Designing a minibinder against a RelE/ParE toxin

How do you cover a surface where greasy side chains sit right beside charged ones? This site, on a type II toxin-antitoxin system RelE/ParE family toxin from Paracoccus, mixes leucines and aromatic rings with arginines and histidines. A binder has to bury the nonpolar patches while leaving the polar groups access to water or a hydrogen-bonding partner.

The target: MGHILSEPAEEDYLQLYIEGVALFGRRQAEAYLDRLDRVLDLIGDNPLLGAVRGHLPGAPRSHLAGSHVILWDVAPDGTAFILRIRHQREDWQG

The starting binder, a helical protein of 92 residues: MVSEENIVKIAQKIDKEIMENPDMSFKESHELYGRTADEVMEEYGVTKKELKEDLKEAEEALDNSSDIELQFLATSVPMLIIAVEVKEEKEQ

The predicted pose of the binder on its target:
């Protein structure tokens, strides 16, 4: 078990850091990313948790991390494939 | 002193408020943690130092819990700790 970031999720992660530095400074942005890393690890260890978004294509799972939501699929081998890390108002819920 | 149980309730309330307000900006959610820290200090009669110590103890306990939902919740506690640290820096 574990997790893999998709290319869009890697981009989301970077943009979140850049935004956090601009808003709060480097130390606080790094602490926020540290939290995200811990959430990603928890998801990788427990990929069947989170809220299933049955109204979205593929019925992906989600979990809140601060003001951002992590969206993932579960691969047949149990790997959490991280689809997006989006601010809640980005309206991935449809 | 703010107990682990009360810190759980506080963190859950913040998560609920963020979820119920999807238009809340990244900056506004950070400000919510700050206001919540102020409210907790007033309600429980604790200093910034005392709250930070209680939050750190709760974070460690939740992170080591066998309850996975509590482990997820533990990731929210640092946001409150950061909010207290920012207030300490402004008052130094």

The structures and effects on binding described here come from a prediction model, so they are plausible estimates rather than measurements.

At the outset, binder helix 1 leans on the target's L64, helix 2 sets F26 among a cluster of mostly nonpolar target residues, and helix 4 runs along the target helix bearing Y32, R35 and V39. Each step mutates the parent, meaning the leading design at that point, and is judged against it.

Step 1. E4V replaces a helix 1 glutamate that has no lasting contact with the target. Computed binding stays about level, and the parent is kept. The valine is also away from the interface, and a few new contacts along binder helix 4 bring no evident benefit.

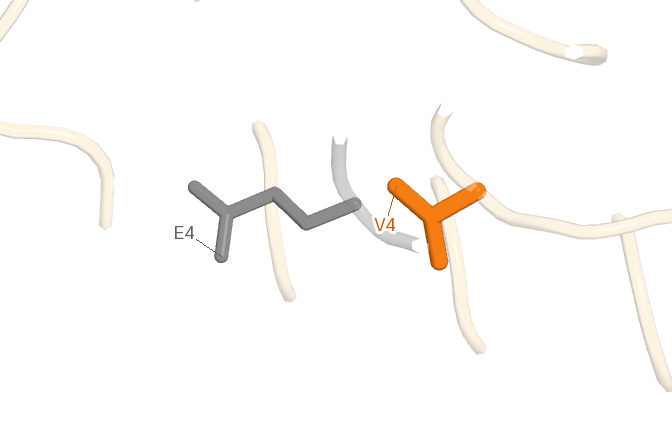
E4V, with no target residue near enough to draw; close-ups show the old side chain in gray, the new one in orange and target residues in blue. Here and below, any dashes link polar atoms that lie close in one sampled model; the text goes by what most predictions agree on, which may be fewer bonds.

Step 2. D15M/P22Q/F26N changes helix 1, the following loop and helix 2. D15 touches the target's L64 and P22 its Q88, while F26 nestles among its L16, E19, L23, F24, Y32 and H68. Predicted binding is weaker, so the set is dropped. M15 still meets L64 and Q22 only grazes the target. N26 hydrogen-bonds to the target's E19 but leaves much of the ring's pocket untouched. That vacancy is the likeliest cause, though the mutations are not tested separately.

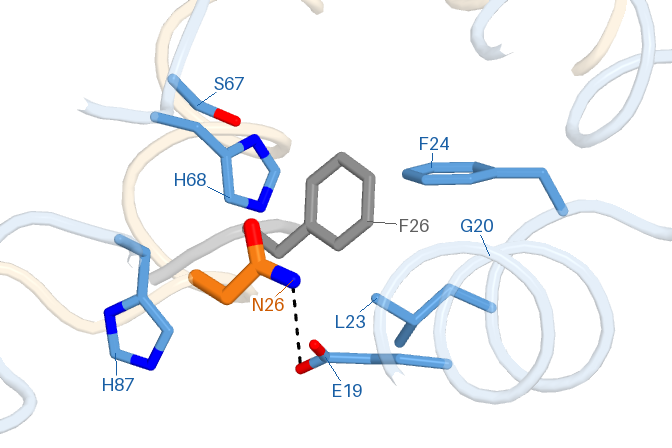
F26N with target residues E19, G20, L23, F24, S67, H68 and H87.

Step 3. P22N/T75P/V86D alters the loop proline beside the target's Q88 and two helix 4 residues. T75 lies against the target's R35, R38 and V39, its backbone hydrogen-bonded to R35, and V86 touches the target's Q28. The trio comes out behind in the prediction and is discarded. N22 makes only glancing contact, P75 meets the target's L64 instead, and D86 sits against its F24. Proline may distort the helix, and a carboxylate is a poor neighbor for a phenyl ring, so either could contribute.

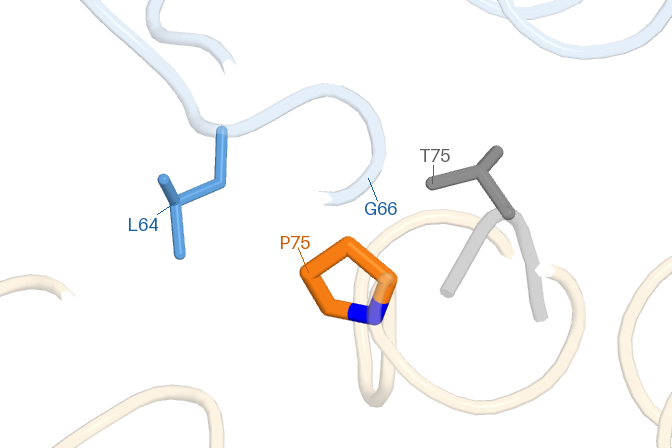
T75P near the target's L64 and G66, with the old binder overlaid on the new pose.

Step 4. Q71Y puts an aromatic ring in place of a helix 4 glutamine resting on the target's L42. The mutation is predicted to diminish binding and is not kept. Tyrosine touches the same leucine and finds no new partner, so the contacts leave the decline unexplained.

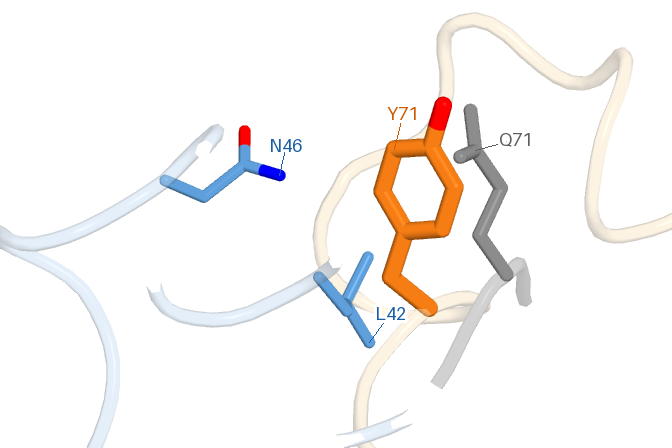
Q71Y beside the target's L42 and N46.

Step 5. F72E changes the next residue on helix 4, whose ring covers the target's V39, L42, I43, L49 and H63. Computed binding goes down, and the parent stands. The glutamate hydrogen-bonds to H63 but loses the aliphatic neighbors. One polar bond probably cannot repay the cost of uncovering a greasy patch and placing a charge beside it.

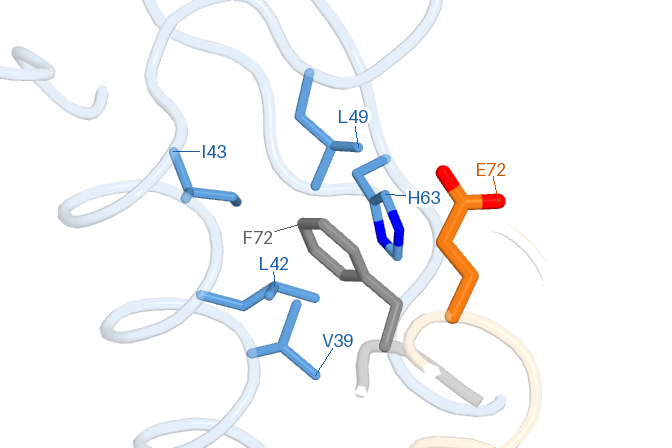
F72E with target residues V39, L42, I43, L49 and H63.

Step 6. M41I swaps a helix 2 methionine that sits clear of the target. The variant comes out ahead in the prediction and becomes the parent. Isoleucine stays off the interface too, but elsewhere binder I18 reaches the target's S67, the D23 backbone hydrogen-bonds to its R89, and I82 meets its R27. The effect seems indirect, perhaps a change in how the binder's helices settle together.

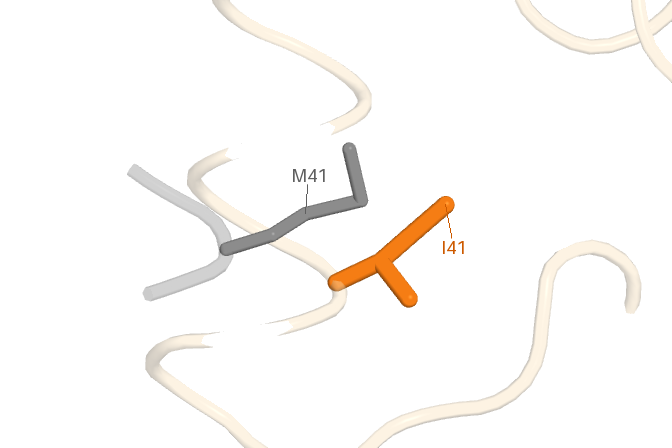
M41I, with no target residue close enough to be shown.

Step 7. P78V replaces a proline within helix 4 that just brushes the target's R38. Predicted binding is much stronger, and V78 is carried forward. The valine rests against the target's R35, and the whole binder shifts. Its M19 and P22 gain contacts with the target's Q88 and E90, while its D15 trades a salt bridge to R35 for contact with L64. Valine restores the backbone NH that proline lacks, so a more regular helix may matter as much as the new nonpolar contact.

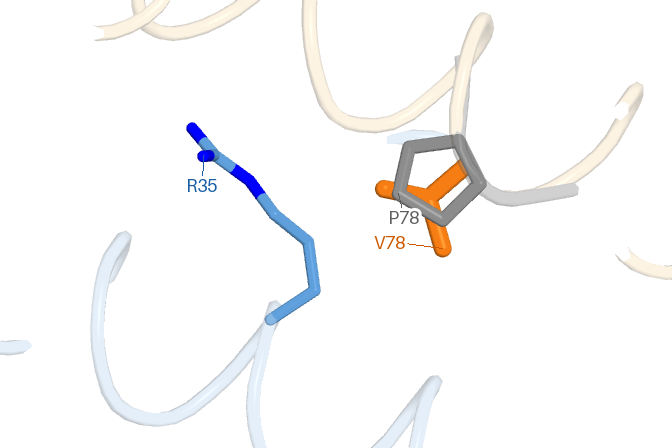
P78V next to the target's R35, with the old binder superimposed on the new pose.

Step 8. I82V trims a helix 4 side chain that now touches the target's F24, Q28 and Y32. Computed binding hardly moves, so isoleucine stays. Valine keeps F24 and Q28, and binder T75 picks up Y32, which may offset the missing carbon.

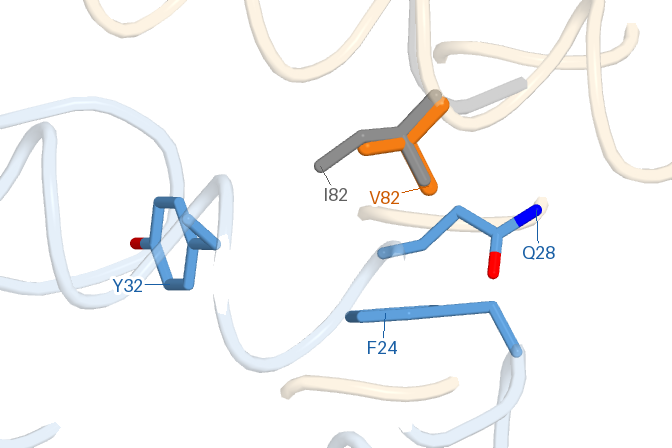
I82V with the target's F24, Q28 and Y32.

Step 9. E89D shortens an acid near the end of helix 4 that forms a salt bridge with the target's R27 and a hydrogen bond with its Q28. The two designs are about even by the score, and the parent remains. Aspartate holds on to Q28 alone, suggesting that this salt bridge at the rim contributes little.

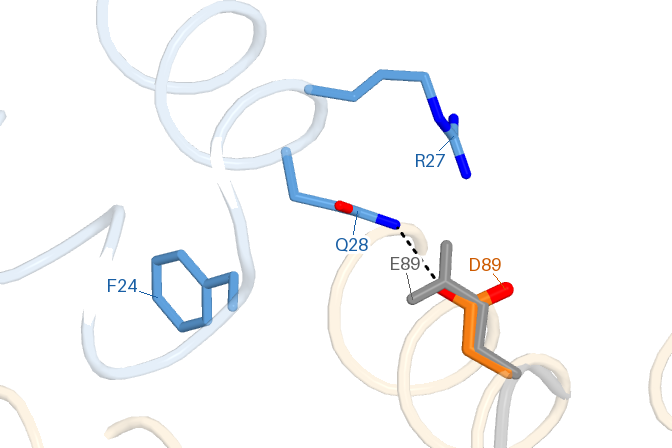
E89D near target residues F24, R27 and Q28.

Step 10. H30V substitutes a small branched side chain for the helix 2 histidine lying against the target's F24. Predicted binding is essentially unchanged, and the mutation is set aside. Valine still reaches F24, and a few contacts lapse elsewhere without apparent cost. The histidine's polar ring does not seem essential.

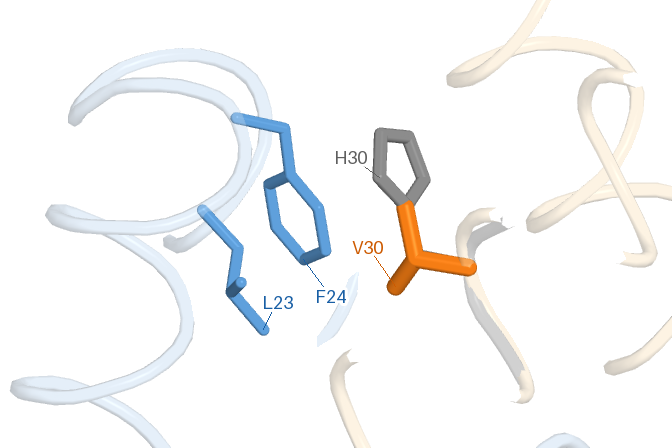
H30V beside the target's L23 and F24.

Step 11. H30F tries a phenyl ring at the same spot against the target's F24. It draws level with the parent in the prediction, so histidine is retained. Phenylalanine likewise touches only F24. With three quite different side chains faring alike, the position appears tolerant, and extra greasy surface earns nothing.

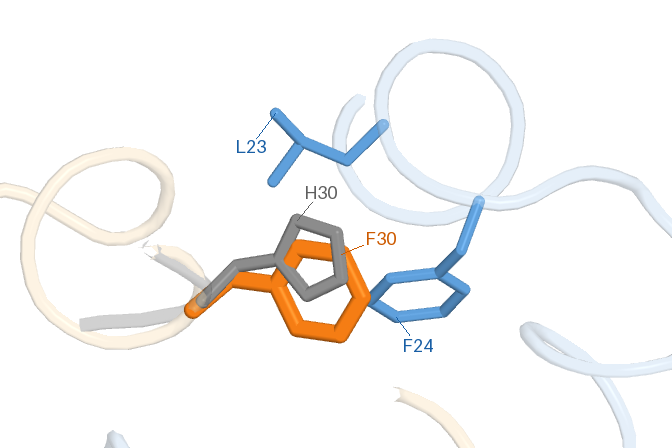
H30F beside the target's L23 and F24.

Step 12. P22K puts a positive charge in the binder loop, where proline now contacts the target's E90 and Q93. Computed binding holds steady, and the parent is unchanged. K22 lies against E90 and bonds to it backbone to backbone, but forms no salt bridge. Binder D23 meanwhile loses its backbone bond to the target's Q88, so the exchange may simply cancel out.

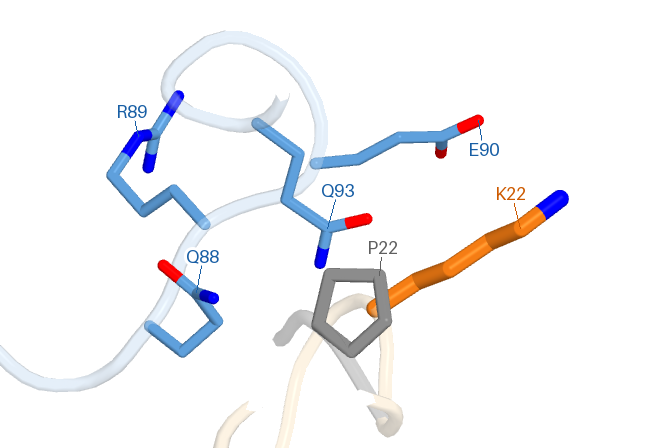
P22K with target residues Q88, R89, E90 and Q93.

Step 13. E4V/F72I/M79L combines the remote helix 1 mutation with two on helix 4. F72 covers the target's V39, L42, I43, L49 and H63, and M79 touches its F24 and Y32. The combination is superior by the score and becomes the parent. I72 contacts the target's V39, H63 and A65, while L79 fits against its Y32, G66 and S67. Binder T75 also gains Y32, though it loses a hydrogen bond to R35. Compact aliphatic side chains may seat the helix better beside the target's small A65 and G66. E4V made no difference on an earlier parent, which points toward the helix 4 pair without singling out either.

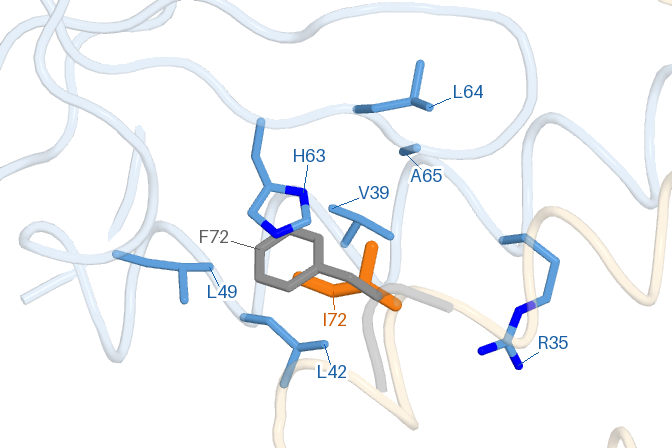
F72I among target residues R35, V39, L42, L49, H63, L64 and A65.

Step 14. D15W/I18N/K27E changes both D15 and I18, which touch the target's L64 from helix 1, along with K27, which touches its L23 from helix 2. Together they are predicted to diminish binding, and none is kept. W15 and E27 retain the old partners, but N18 leaves L64 and bonds through its backbone to the target's R89. Binder M19, P22 and D23 lose contacts with the target's Q88 and E90. Less nonpolar cover on L64 is a plausible cause, although the added bulk or the charge reversal could also be responsible.

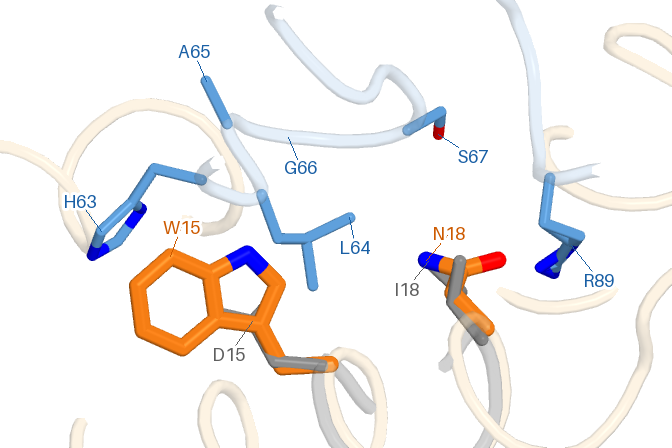
I18N and D15W with the target's H63, L64, A65, G66, S67 and R89.

Step 15. I72F/V78P/L79M returns three helix 4 positions to their starting residues. In the parent, I72 meets the target's V39, H63 and A65, V78 its R35, and L79 its Y32, G66 and S67. Computed binding goes down sharply, and the reversal is rejected. F72 regains L42 and I43 but leaves A65, M79 keeps only Y32, and the binder loop loses contacts with the target's E90 and Q93. P78 still touches R35, which hints that the proline's drawback is its effect on the helix. The large drop fits steps 7 and 13, though it cannot be divided among the mutations.

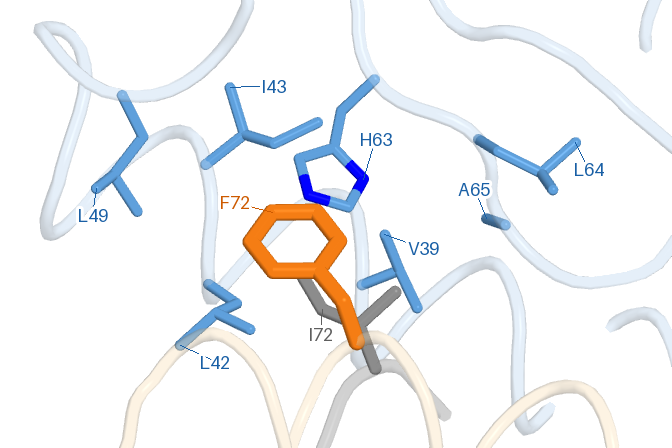
I72F with target residues V39, L42, I43, L49, H63, L64 and A65.

Step 16. D23Y/L79I/I82A alters the loop and helix 4. D23 bonds to the backbone of the target's Q88, touches its R89 and sits near the like-charged E90. L79 contacts the target's Y32, G66 and S67, and I82 its F24 and Q28. The variant is inferior by the score, so the parent stays. Y23 hydrogen-bonds to E90 but gives up Q88 and R89, while I79 and A82 keep the same neighbors. The lost backbone bond cost nothing evident in steps 10 and 11, so thinner packing from alanine or a poorer fit of isoleucine may matter more. None is isolated here.

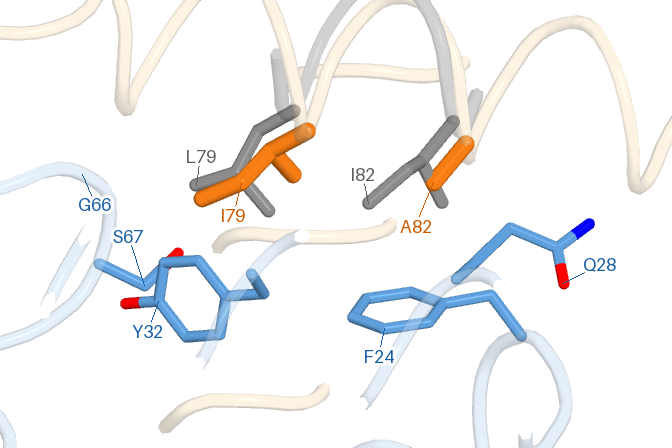
L79I and I82A with the target's F24, Q28, Y32, G66 and S67.

The best design overall comes from step 13 and carries E4V/M41I/F72I/P78V/M79L. Its predicted binding is far stronger than the starting binder's, and its interface is modelled with confidence.

The final sequence: MVSVENIVKIAQKIDKEIMENPDMSFKESHELYGRTADEVIEEYGVTKKELKEDLKEAEEALDNSSDIELQILATSVVLLIIAVEVKEEKEQ

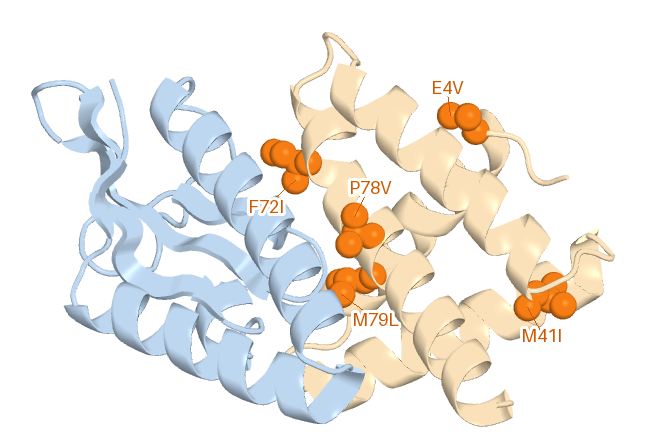
The final complex, with the target in pale blue, the binder in pale orange and side chains that differ from the start as orange spheres.

So what does this target want? The predictions favor a proline-free stretch of helix 4 presenting medium-sized aliphatic side chains: I72 on the target's V39, H63 and A65, V78 on its R35, L79 by its Y32, G66 and S67, and isoleucine or valine at binder position 82 on its F24 and Q28. They also favor keeping the aromatic F26 in its pocket and the nonpolar I18 on the target's L64, although both were changed only alongside other residues. Away from the interface, isoleucine is preferred to methionine at binder position 41.

Polar contacts frame this core. Binder D63 pairs with the target's R35 and R38, E85 with its R27, and S29 with its S67, though none of these binder residues was varied. Binder positions 22, 30 and 89 tolerate the single substitutions tried. The predictions argue against proline at 78 and probably 75, glutamate at 72, tyrosine at 71, and generally against trading a well-buried nonpolar side chain for a lone hydrogen bond.